# Editing a minibinder against phosphoheptose isomerase 1

The target is bacterial phosphoheptose isomerase 1.

Target sequence: MLDMIRSYLDGIGGLVMRIPPEGIRRVTNTILEAWRNGRRVMVFGNGGGSATAAHFVCDLAKGTSAPGRRRLKAISLAENVPLLTAWANDTDYTNTFGEQLRNLVEPGDVVIGLSGSGMSPNVVNALKLANEEGALTVLFSGFDGGEAARVASESIIVPSSDMQQIEDVHLILAHIVFRCVREQMSSED

Starting binder sequence: MDEAKAAAFREVSLRQFQEYLETKDPKREYLAKIAYKNAKKYAEFYPDDEEIKELIKELEEKL

Predicted starting complex, target first:
């Protein structure tokens, strides 16, 4: 047991050091530009990725607020269970995020997909739809980024096949991006 | 299409095209085709934008 615990801790420590800071800065600036132009930031993922999407949106929407400051329009697409089940039941689970984007997305919006494998069909489908609508697409993934990385405008690919560690790093990325966005907004007050 | 949406189409198209040219990554060909489609959509509303006309022409030659 102790060896497995130490191995996990060493693994996650190594992964965080391998993430290129330039990729994080690029995603941060993409979100800031959306904020400056009054555009939306929409976030989604499956399973643990849905929880991370909700957390990121909480930070982006509430955590960046200040008196007199323009609000960041952050939305999670993983939280309306009736809507998810309606699209999944009446069409296909692959449509569960893309169909929600059809009601919301506009040119210049930022659309952020979380997919550890980079192969989640409903994430890939939503990123493609967002691109067609003139949005800027962002992927947080793992493995080699999969199909999602080939279609996203920007990607941060966690170089691991350990799904739990990939998901850990996704939340770390969300927190770093949130803190950088908040700091930059404060300097523009 | 209103001016804010049209400006966003223009900005996204330029960004996607510039990234394709800078990287020369064949995996970015998909996004370059999206940039082309969006640039043409923008040009229908703003036919006098010379930068977008040059973008469309260059993309037609390279795609």
């Amino acid at each position: 047991m102790l060896d497995m615990i130490r191995s996990y801790l060493d693994g996650i420590g190594g992964l965080v050091m391998r993430i290129p800071p330039e990729g994080i800065r690029r995603v941060t600036n993409t979100i800031l530009e959306a904020w400056r132009n009054g555009r939306r930031v929409m976030v989604f993922g499956n399973g643990g990725g849905s929880a991370t999407a909700a957390h990121f949106v909480c930070d982006l929407a509430k955590g960046t607020s200040a008196p007199g400051r323009r609000r960041l329009k952050a939305i999670s697409l993983a939280e309306n269970v009736p809507l998810l089940t309606a699209w999944a039941n009446d069409t296909d689970y692959t449509n569960t995020f893309g169909e929600q984007l059809r009601n919301l997305v506009e040119p210049g919006d930022v659309v952020i997909g979380l997919s550890g494998s980079g192969m989640s069909p409903n994430v890939v489908n939503a990123l493609k739809l967002a691109n067609e609508e003139g949005a800027l697409t962002v992927l947080f993934s793992g493995f080699d980024g999969g199909e999602a990385a080939r279609v996203a405008s920007e990607s941060i690919i966690v170089p691991s096949s350990d799904m739990q560690q990939i998901e850990d790093v996704h939340l770390i990325l969300a927190h770093i991006v949130f803190r950088c966005v908040r700091e930059q907004m404060s300097s523009e007050d | 299409m209103d001016e804010a949406k049209a400006a966003a189409f223009r900005e996204v198209s330029l960004r996607q095209f510039q990234e394709y040219l800078e990287t020369k990554d064949p995996k970015r060909e998909y996004l370059a085709k999206i940039a082309y489609k969006n640039a043409k959509k923008y040009a229908e509303f703003y036919p006098d934008d010379e930068e977008i006309k040059e973008l469309i022409k260059e993309l037609e030659e390279k795609l």

All structures and binding effects described here are computed predictions, not measurements.

## Charged and nonpolar contacts of helices 1 and 2

Round 1 examines three binder edits: E to H at position 11, R to V at 28 and I to S at 34. Predicted binding is greatly diminished. Originally, E11 on helix 1 sits near the like-charged target E33. On helix 2, R28 hydrogen bonds to the backbone of target A152 and S153, and I34 rests against target N131 and E132. The variant cannot be placed reliably, perhaps because valine lacks side-chain donors and serine offers little packing surface.

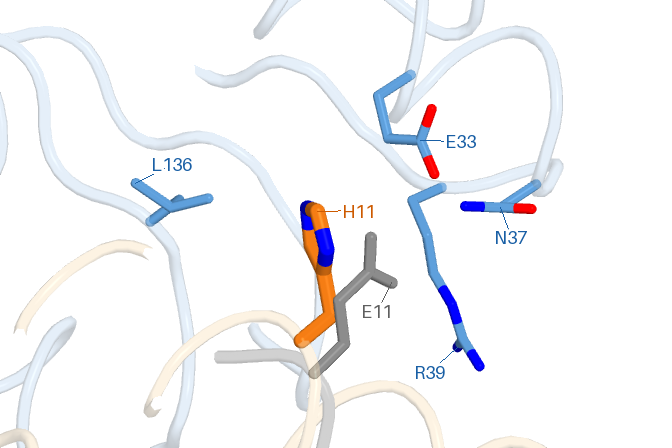
E to H at position 11 near target E33 and N37, with the old side chain gray, the new one orange and target residues blue. Each close-up shows one of several predicted models, with close polar atoms joined by dashes; the text counts only contacts that most of the models share.

Round 2 makes K to R at position 5, F to I at 9 and K to N at 37: predicted binding is sharply down against the current lead, still the starting design. There, K5 and K37 form salt bridges with target E106 and E132, respectively, and F9 covers target P107, E133 and G134. The new pose is uncertain, and no single edit can be blamed.

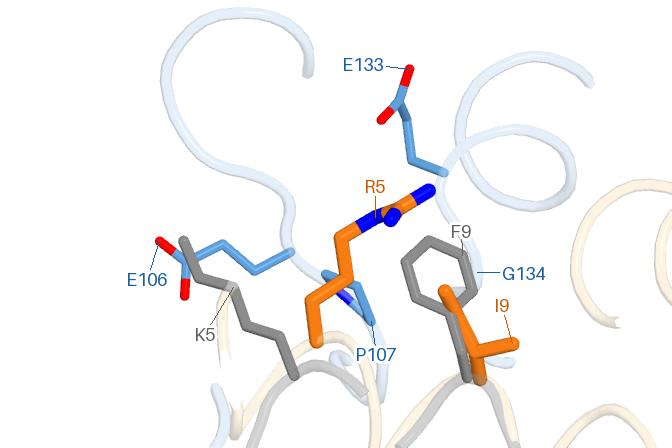
K to R at position 5 and F to I at 9, overlaid on the earlier pose near target E106 and P107.

In round 3, the variant with E to Y at position 19 and K to G at 37 is predicted to bind about as tightly as the current lead. Y19 trades a salt bridge with target R26 for packing against target R26, S153 and E154. G37 gives up the bridge to target E132, and binder K5 also loses its contacts. The aromatic packing may offset these losses, or the lost contacts may matter little. Neither edit is kept.

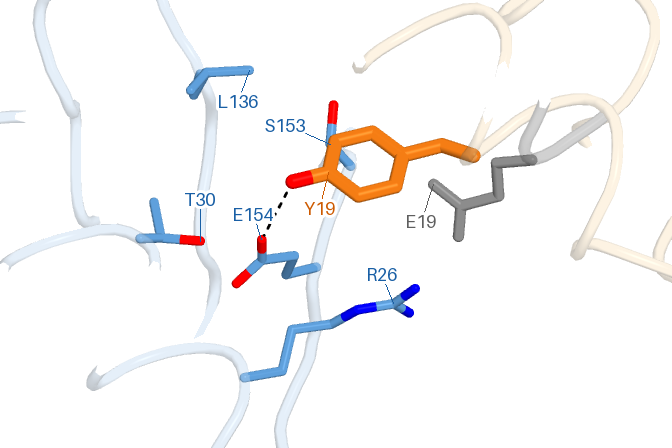
E to Y at position 19, beside target R26, S153 and E154.

Where round 4 makes K to E at position 27 and Y to M at 30, modelled affinity falls steeply. In the current lead, K27 lies against target R150, while Y30 hydrogen bonds to target N131 and touches target V151. Methionine cannot reproduce that hydroxyl bond, which may contribute, but the variant has no dependable pose to check.

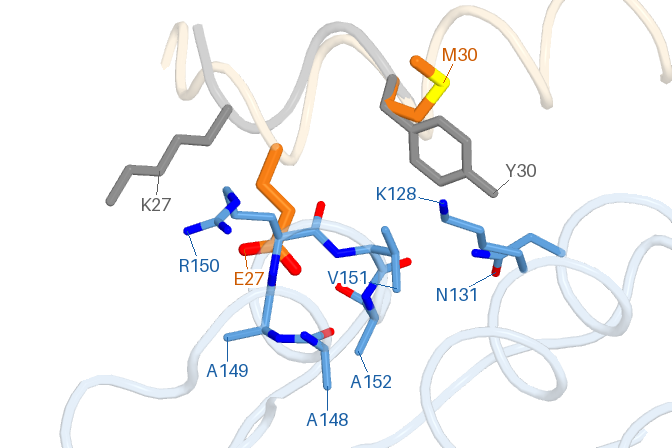
Y to M at position 30 and K to E at 27, overlaid on the earlier pose near target N131, R150 and V151.

Round 5 examines R to H at position 28 and Y to V at 30. Computed binding is diminished. The new contacts are uncertain, though the shorter side chains plausibly miss the hydrogen bonds that R28 makes to the target backbone and Y30 makes to target N131.

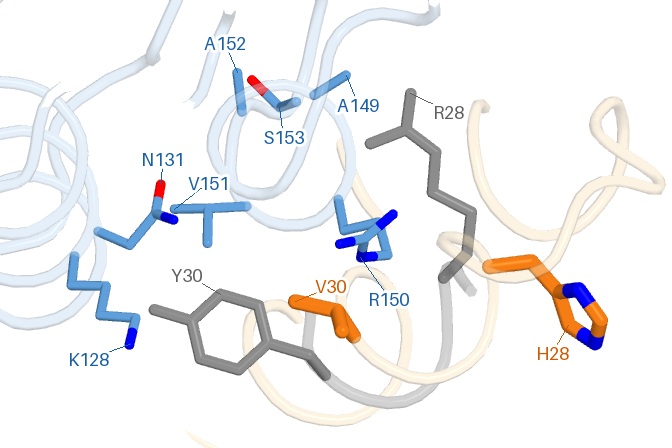
Y to V at position 30 and R to H at 28, near target N131, A152 and S153.

Round 6 brings R to K at position 15 and Q to Y at 16: predicted binding is far down. Binder R15 hydrogen bonds to target T30, lies on target L136 and pairs with target E154, while binder Q16 only grazes target S153. No reliable complex emerges for the variant. Lysine retains the charge, so the loss may reflect arginine's reach and branched head, tyrosine's bulk, or both.

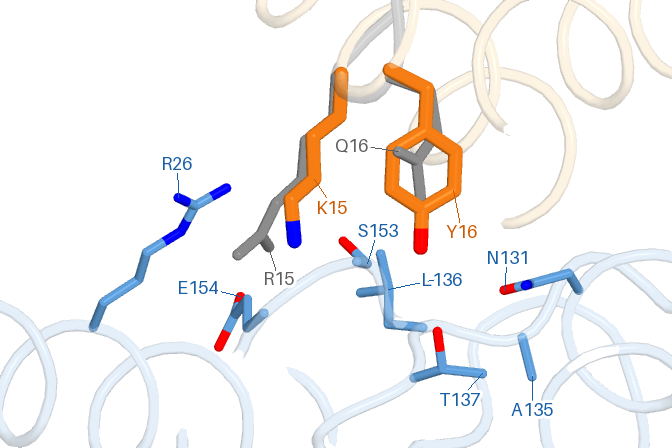
R to K at position 15 and Q to Y at 16, overlaid on the earlier pose near target L136, S153 and E154.

## Around target E33, N37, E132 and S153

In round 7, the variant with F to Y at position 9, E to L at 11 and N to H at 38 is predicted to bind more tightly than the current lead. Y9 keeps a ring on target P107, and L11 removes a negative charge beside target E33. H38 turns a glancing contact into a hydrogen bond with the backbone of target E132. Elsewhere, binder L31 gains packing on target S153, and binder K5 loses its salt bridge. Reduced repulsion and the new bond may both help. All three edits are carried forward.

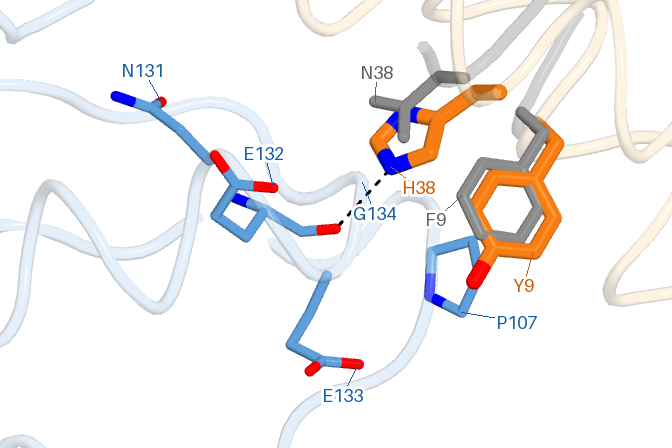
F to Y at position 9 and N to H at 38, near target P107 and E132.

Where round 8 makes L to Y at position 11, R to P at 28 and L to R at 31, expected affinity drops sharply. Beforehand, L11 only brushes the target, R28 bonds to the backbone of target S153, and L31 sits against target N131 and S153. The variant's placement is unresolved. Proline may distort helix 2, and arginine may fit poorly in the leucine's place.

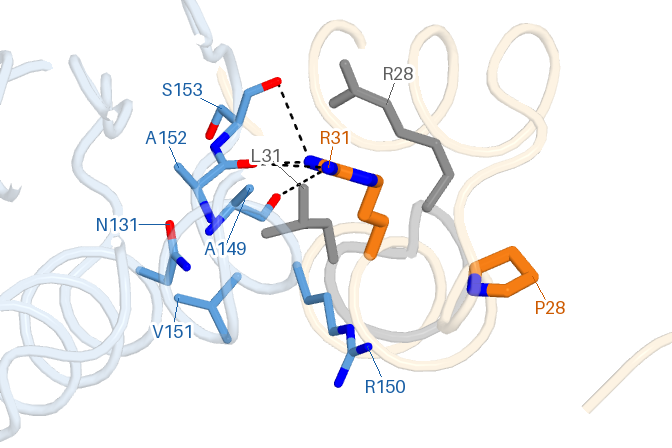
L to R at position 31 and R to P at 28, near target N131 and S153.

Round 9 examines L to R at position 11 and F to K at 45. Predicted binding is enhanced, and both edits enter the current lead. Where leucine hardly reaches target E33 and N37, R11 packs against both, adding a salt bridge to the first and a hydrogen bond to the second. This likely outweighs a lost bond between the binder A4 backbone and target R39. Position 45 has no lasting target contact before or after, though an indirect contribution remains possible.

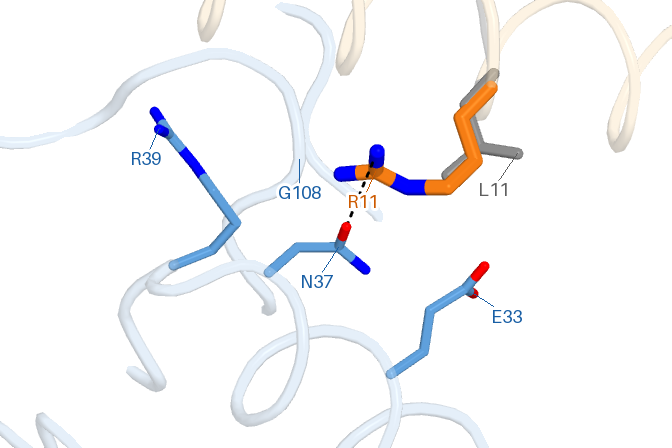
L to R at position 11, beside target E33, N37 and R39.

Round 10 makes R to A at position 15 and Y to R at 30: computed binding is far below that of the current lead. A15 loses the contacts with target T30, L136 and E154. R30 merely skims target R150, a like charge, in place of tyrosine's hold on target N131 and V151. Either loss could explain the result.

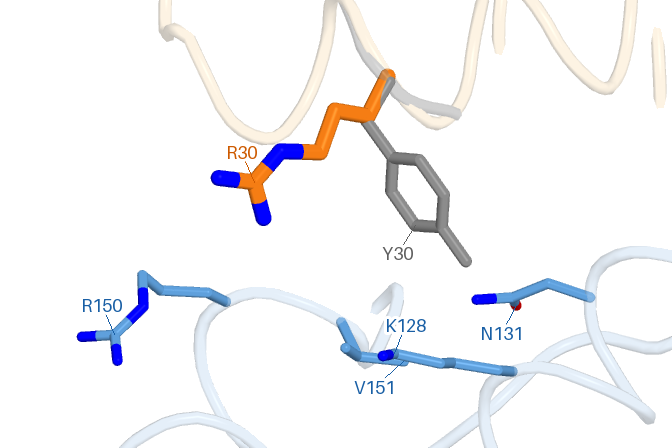
Y to R at position 30, near target N131, R150 and V151.

## The P107 loop and the R150 to E154 segment

In round 11, the variant with K to S at position 5 and Q to K at 16 is predicted to bind much less tightly. S5 largely gives up lysine's packing against target E106 and P107. K16 loses the hydrogen bond that Q16 makes to target S153 in the current lead. Binder R11 also loses its bond to target N37, and binder I34 its packing on target N131, suggesting a wider loosening.

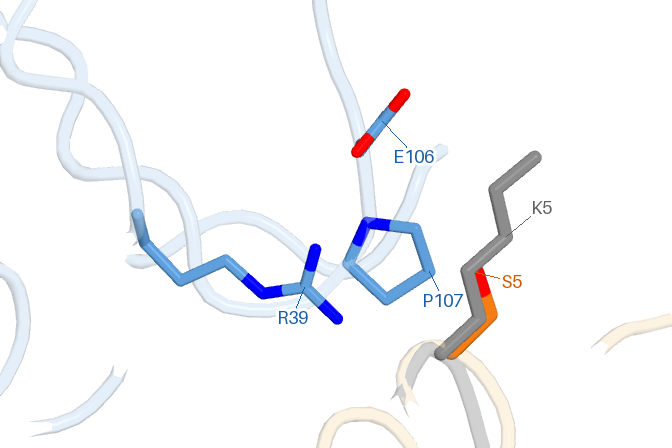
K to S at position 5, near target R39, E106 and P107.

Where round 12 makes K to H at position 27 and L to V at 31, modelled affinity falls steeply. In the current lead, K27 lies along target R150 and bonds to the backbone of target A152, while L31 meets target N131 and S153. Both replacements may be too short, although the variant's contacts cannot be assigned with confidence.

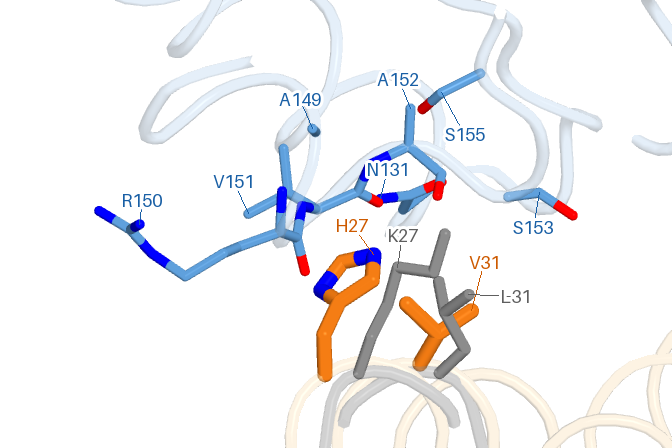
L to V at position 31 and K to H at 27, overlaid on the earlier pose near target R150, A152 and S153.

Round 13 examines R to N at position 11 and R to H at 15. Predicted binding is greatly diminished. N11 no longer engages target E33 or N37, and H15 only grazes target L136 and S153, so both salt bridges disappear. The binder A4 backbone regains its bond to target R39, apparently too little to replace two long, positive side chains.

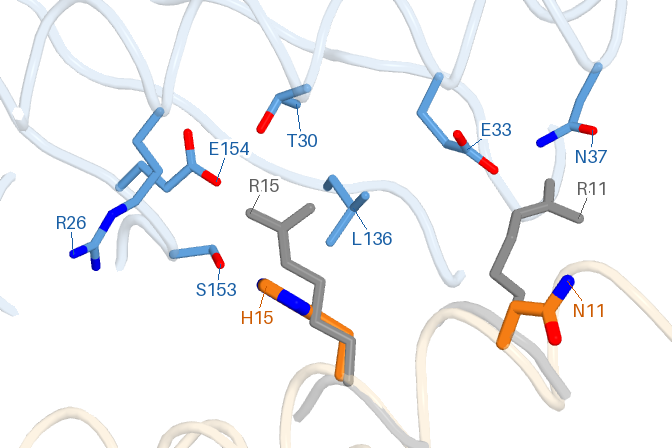
R to H at position 15 and R to N at 11, near target T30, E33, N37 and E154.

Round 14 brings K to E at position 27 and I to M at 34: expected binding is sharply down. No trustworthy pose results. Glutamate cannot donate lysine's hydrogen bond to the backbone of target A152, and flexible methionine may sit less well than isoleucine on target N131 and E132.

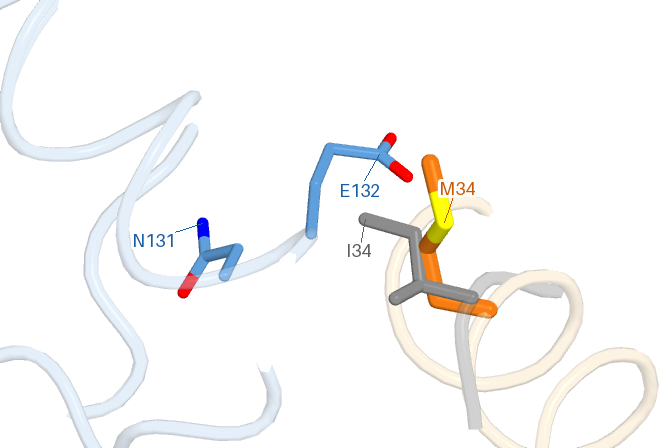
I to M at position 34, overlaid on the earlier pose beside target N131 and E132.

In round 15, the variant with A to L at position 8, Y to W at 9 and I to M at 34 is predicted to bind far more weakly. Binder A8 and Y9 both rest on target P107, so larger residues may crowd that loop. The new geometry is uncertain, however, and M34, shared with round 14, could also be responsible.

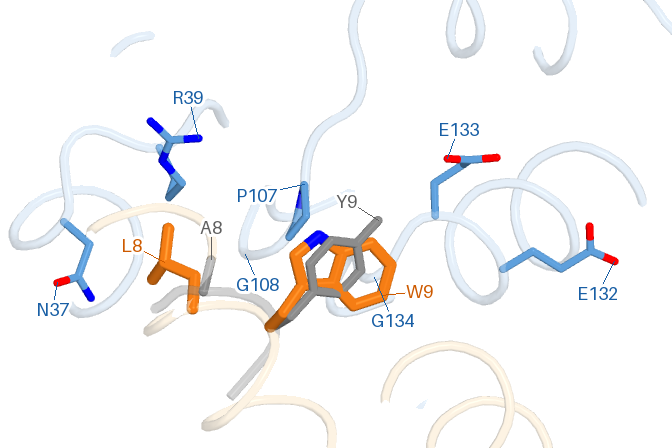
Y to W at position 9 and A to L at 8, near target P107 and G134.

Where round 16 makes K to A at position 5 and L to F at 21, predicted affinity climbs, and both edits join the current lead. A5 keeps only a faint touch on target P107, where lysine lies against target E106 and P107. Neither residue at position 21 steadily meets the target. The contacts do not explain the gain. Since K5 appears dispensable, the loss in round 11 may owe more to K16, or to serine's lower helix propensity.

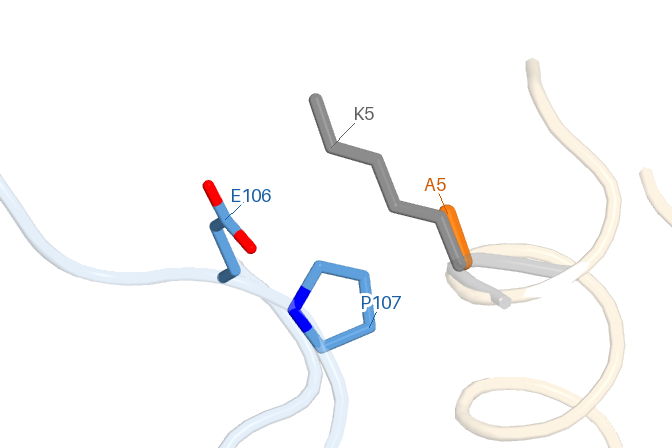
K to A at position 5, beside target E106 and P107.

Round 17 examines A to E at position 4 and K to H at 27. Computed binding is greatly diminished, and the binder docks differently. Position 4 moves from the edge of target R39 to a salt bridge with target K128. Position 27 leaves target R150 and A152 to hydrogen bond with target N37. These new bonds seem a poor exchange for the earlier arrangement.

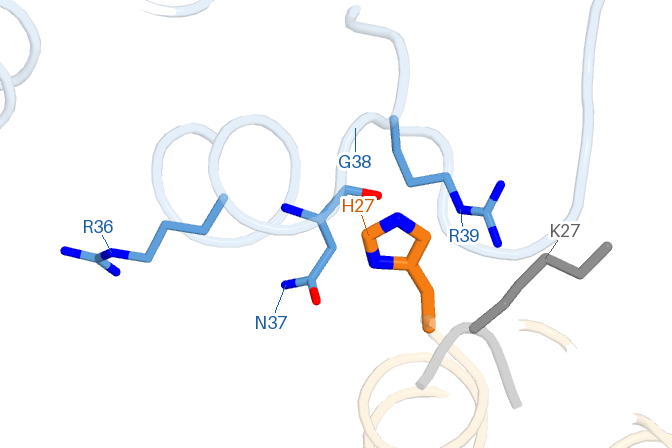
K to H at position 27 near target N37, with the old binder overlaid on the new pose.

Round 18 makes R to Q at position 11, R to L at 15 and L to I at 31: predicted binding is far down. Q11 bonds to target E33 but lets go of target N37, and L15 retains none of arginine's contacts. I31 extends its packing from target S153 to target V151 and A152. Binder R28 gains bonds to the target backbone, while binder K27 loses its hold. The added contacts apparently cannot repay the losses.

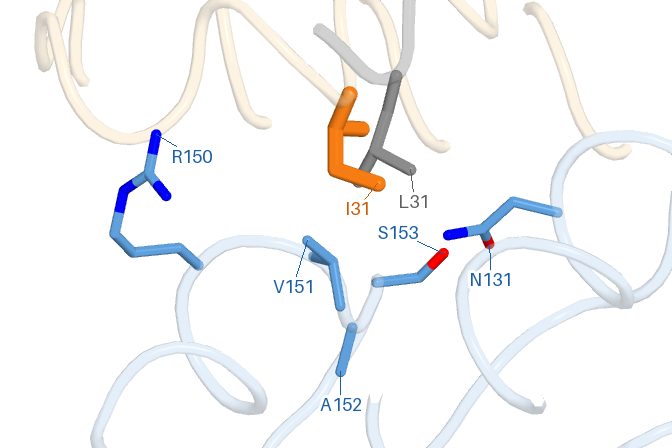
L to I at position 31, near target V151, A152 and S153.

## The whole interface

The best design comes from round 16 and is predicted to bind far better than the start. Its net edits are K to A at position 5, F to Y at 9, E to R at 11, L to F at 21, N to H at 38 and F to K at 45.

Final binder sequence: MDEAAAAAYRRVSLRQFQEYFETKDPKREYLAKIAYKHAKKYAEKYPDDEEIKELIKELEEKL

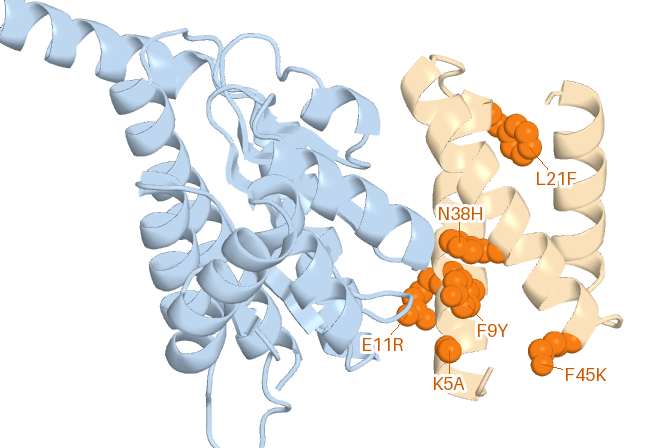
The final complex, with the target pale blue, the binder pale orange and side chains that differ from the start as orange spheres.

Every round combines edits, so preferences at single positions are inferences. On binder helix 1, the predictions favor arginine at 11, facing target E33 and N37, and at 15, spanning target T30, L136 and E154. They also favor small A8 and aromatic Y9 against target P107, and Q16 bonding to target S153. Binder V12 rests on target L136 but is untested.

On helix 2, they favor long hydrogen-bond donors, K27 and R28, for the backbone of target A152 and S153. Y30 bonds to target N131, L31 and I34 supply aliphatic packing, and H38 reaches the backbone of target E132. The salt bridges from binder positions 5, 19 and 37 appear more negotiable.

The predictions argue against an acid at binder position 11, replacing R15 or Y30, shortening K27 or R28, and adding bulk beside target P107. New contacts appear most useful when they leave the existing ones on both helices largely intact.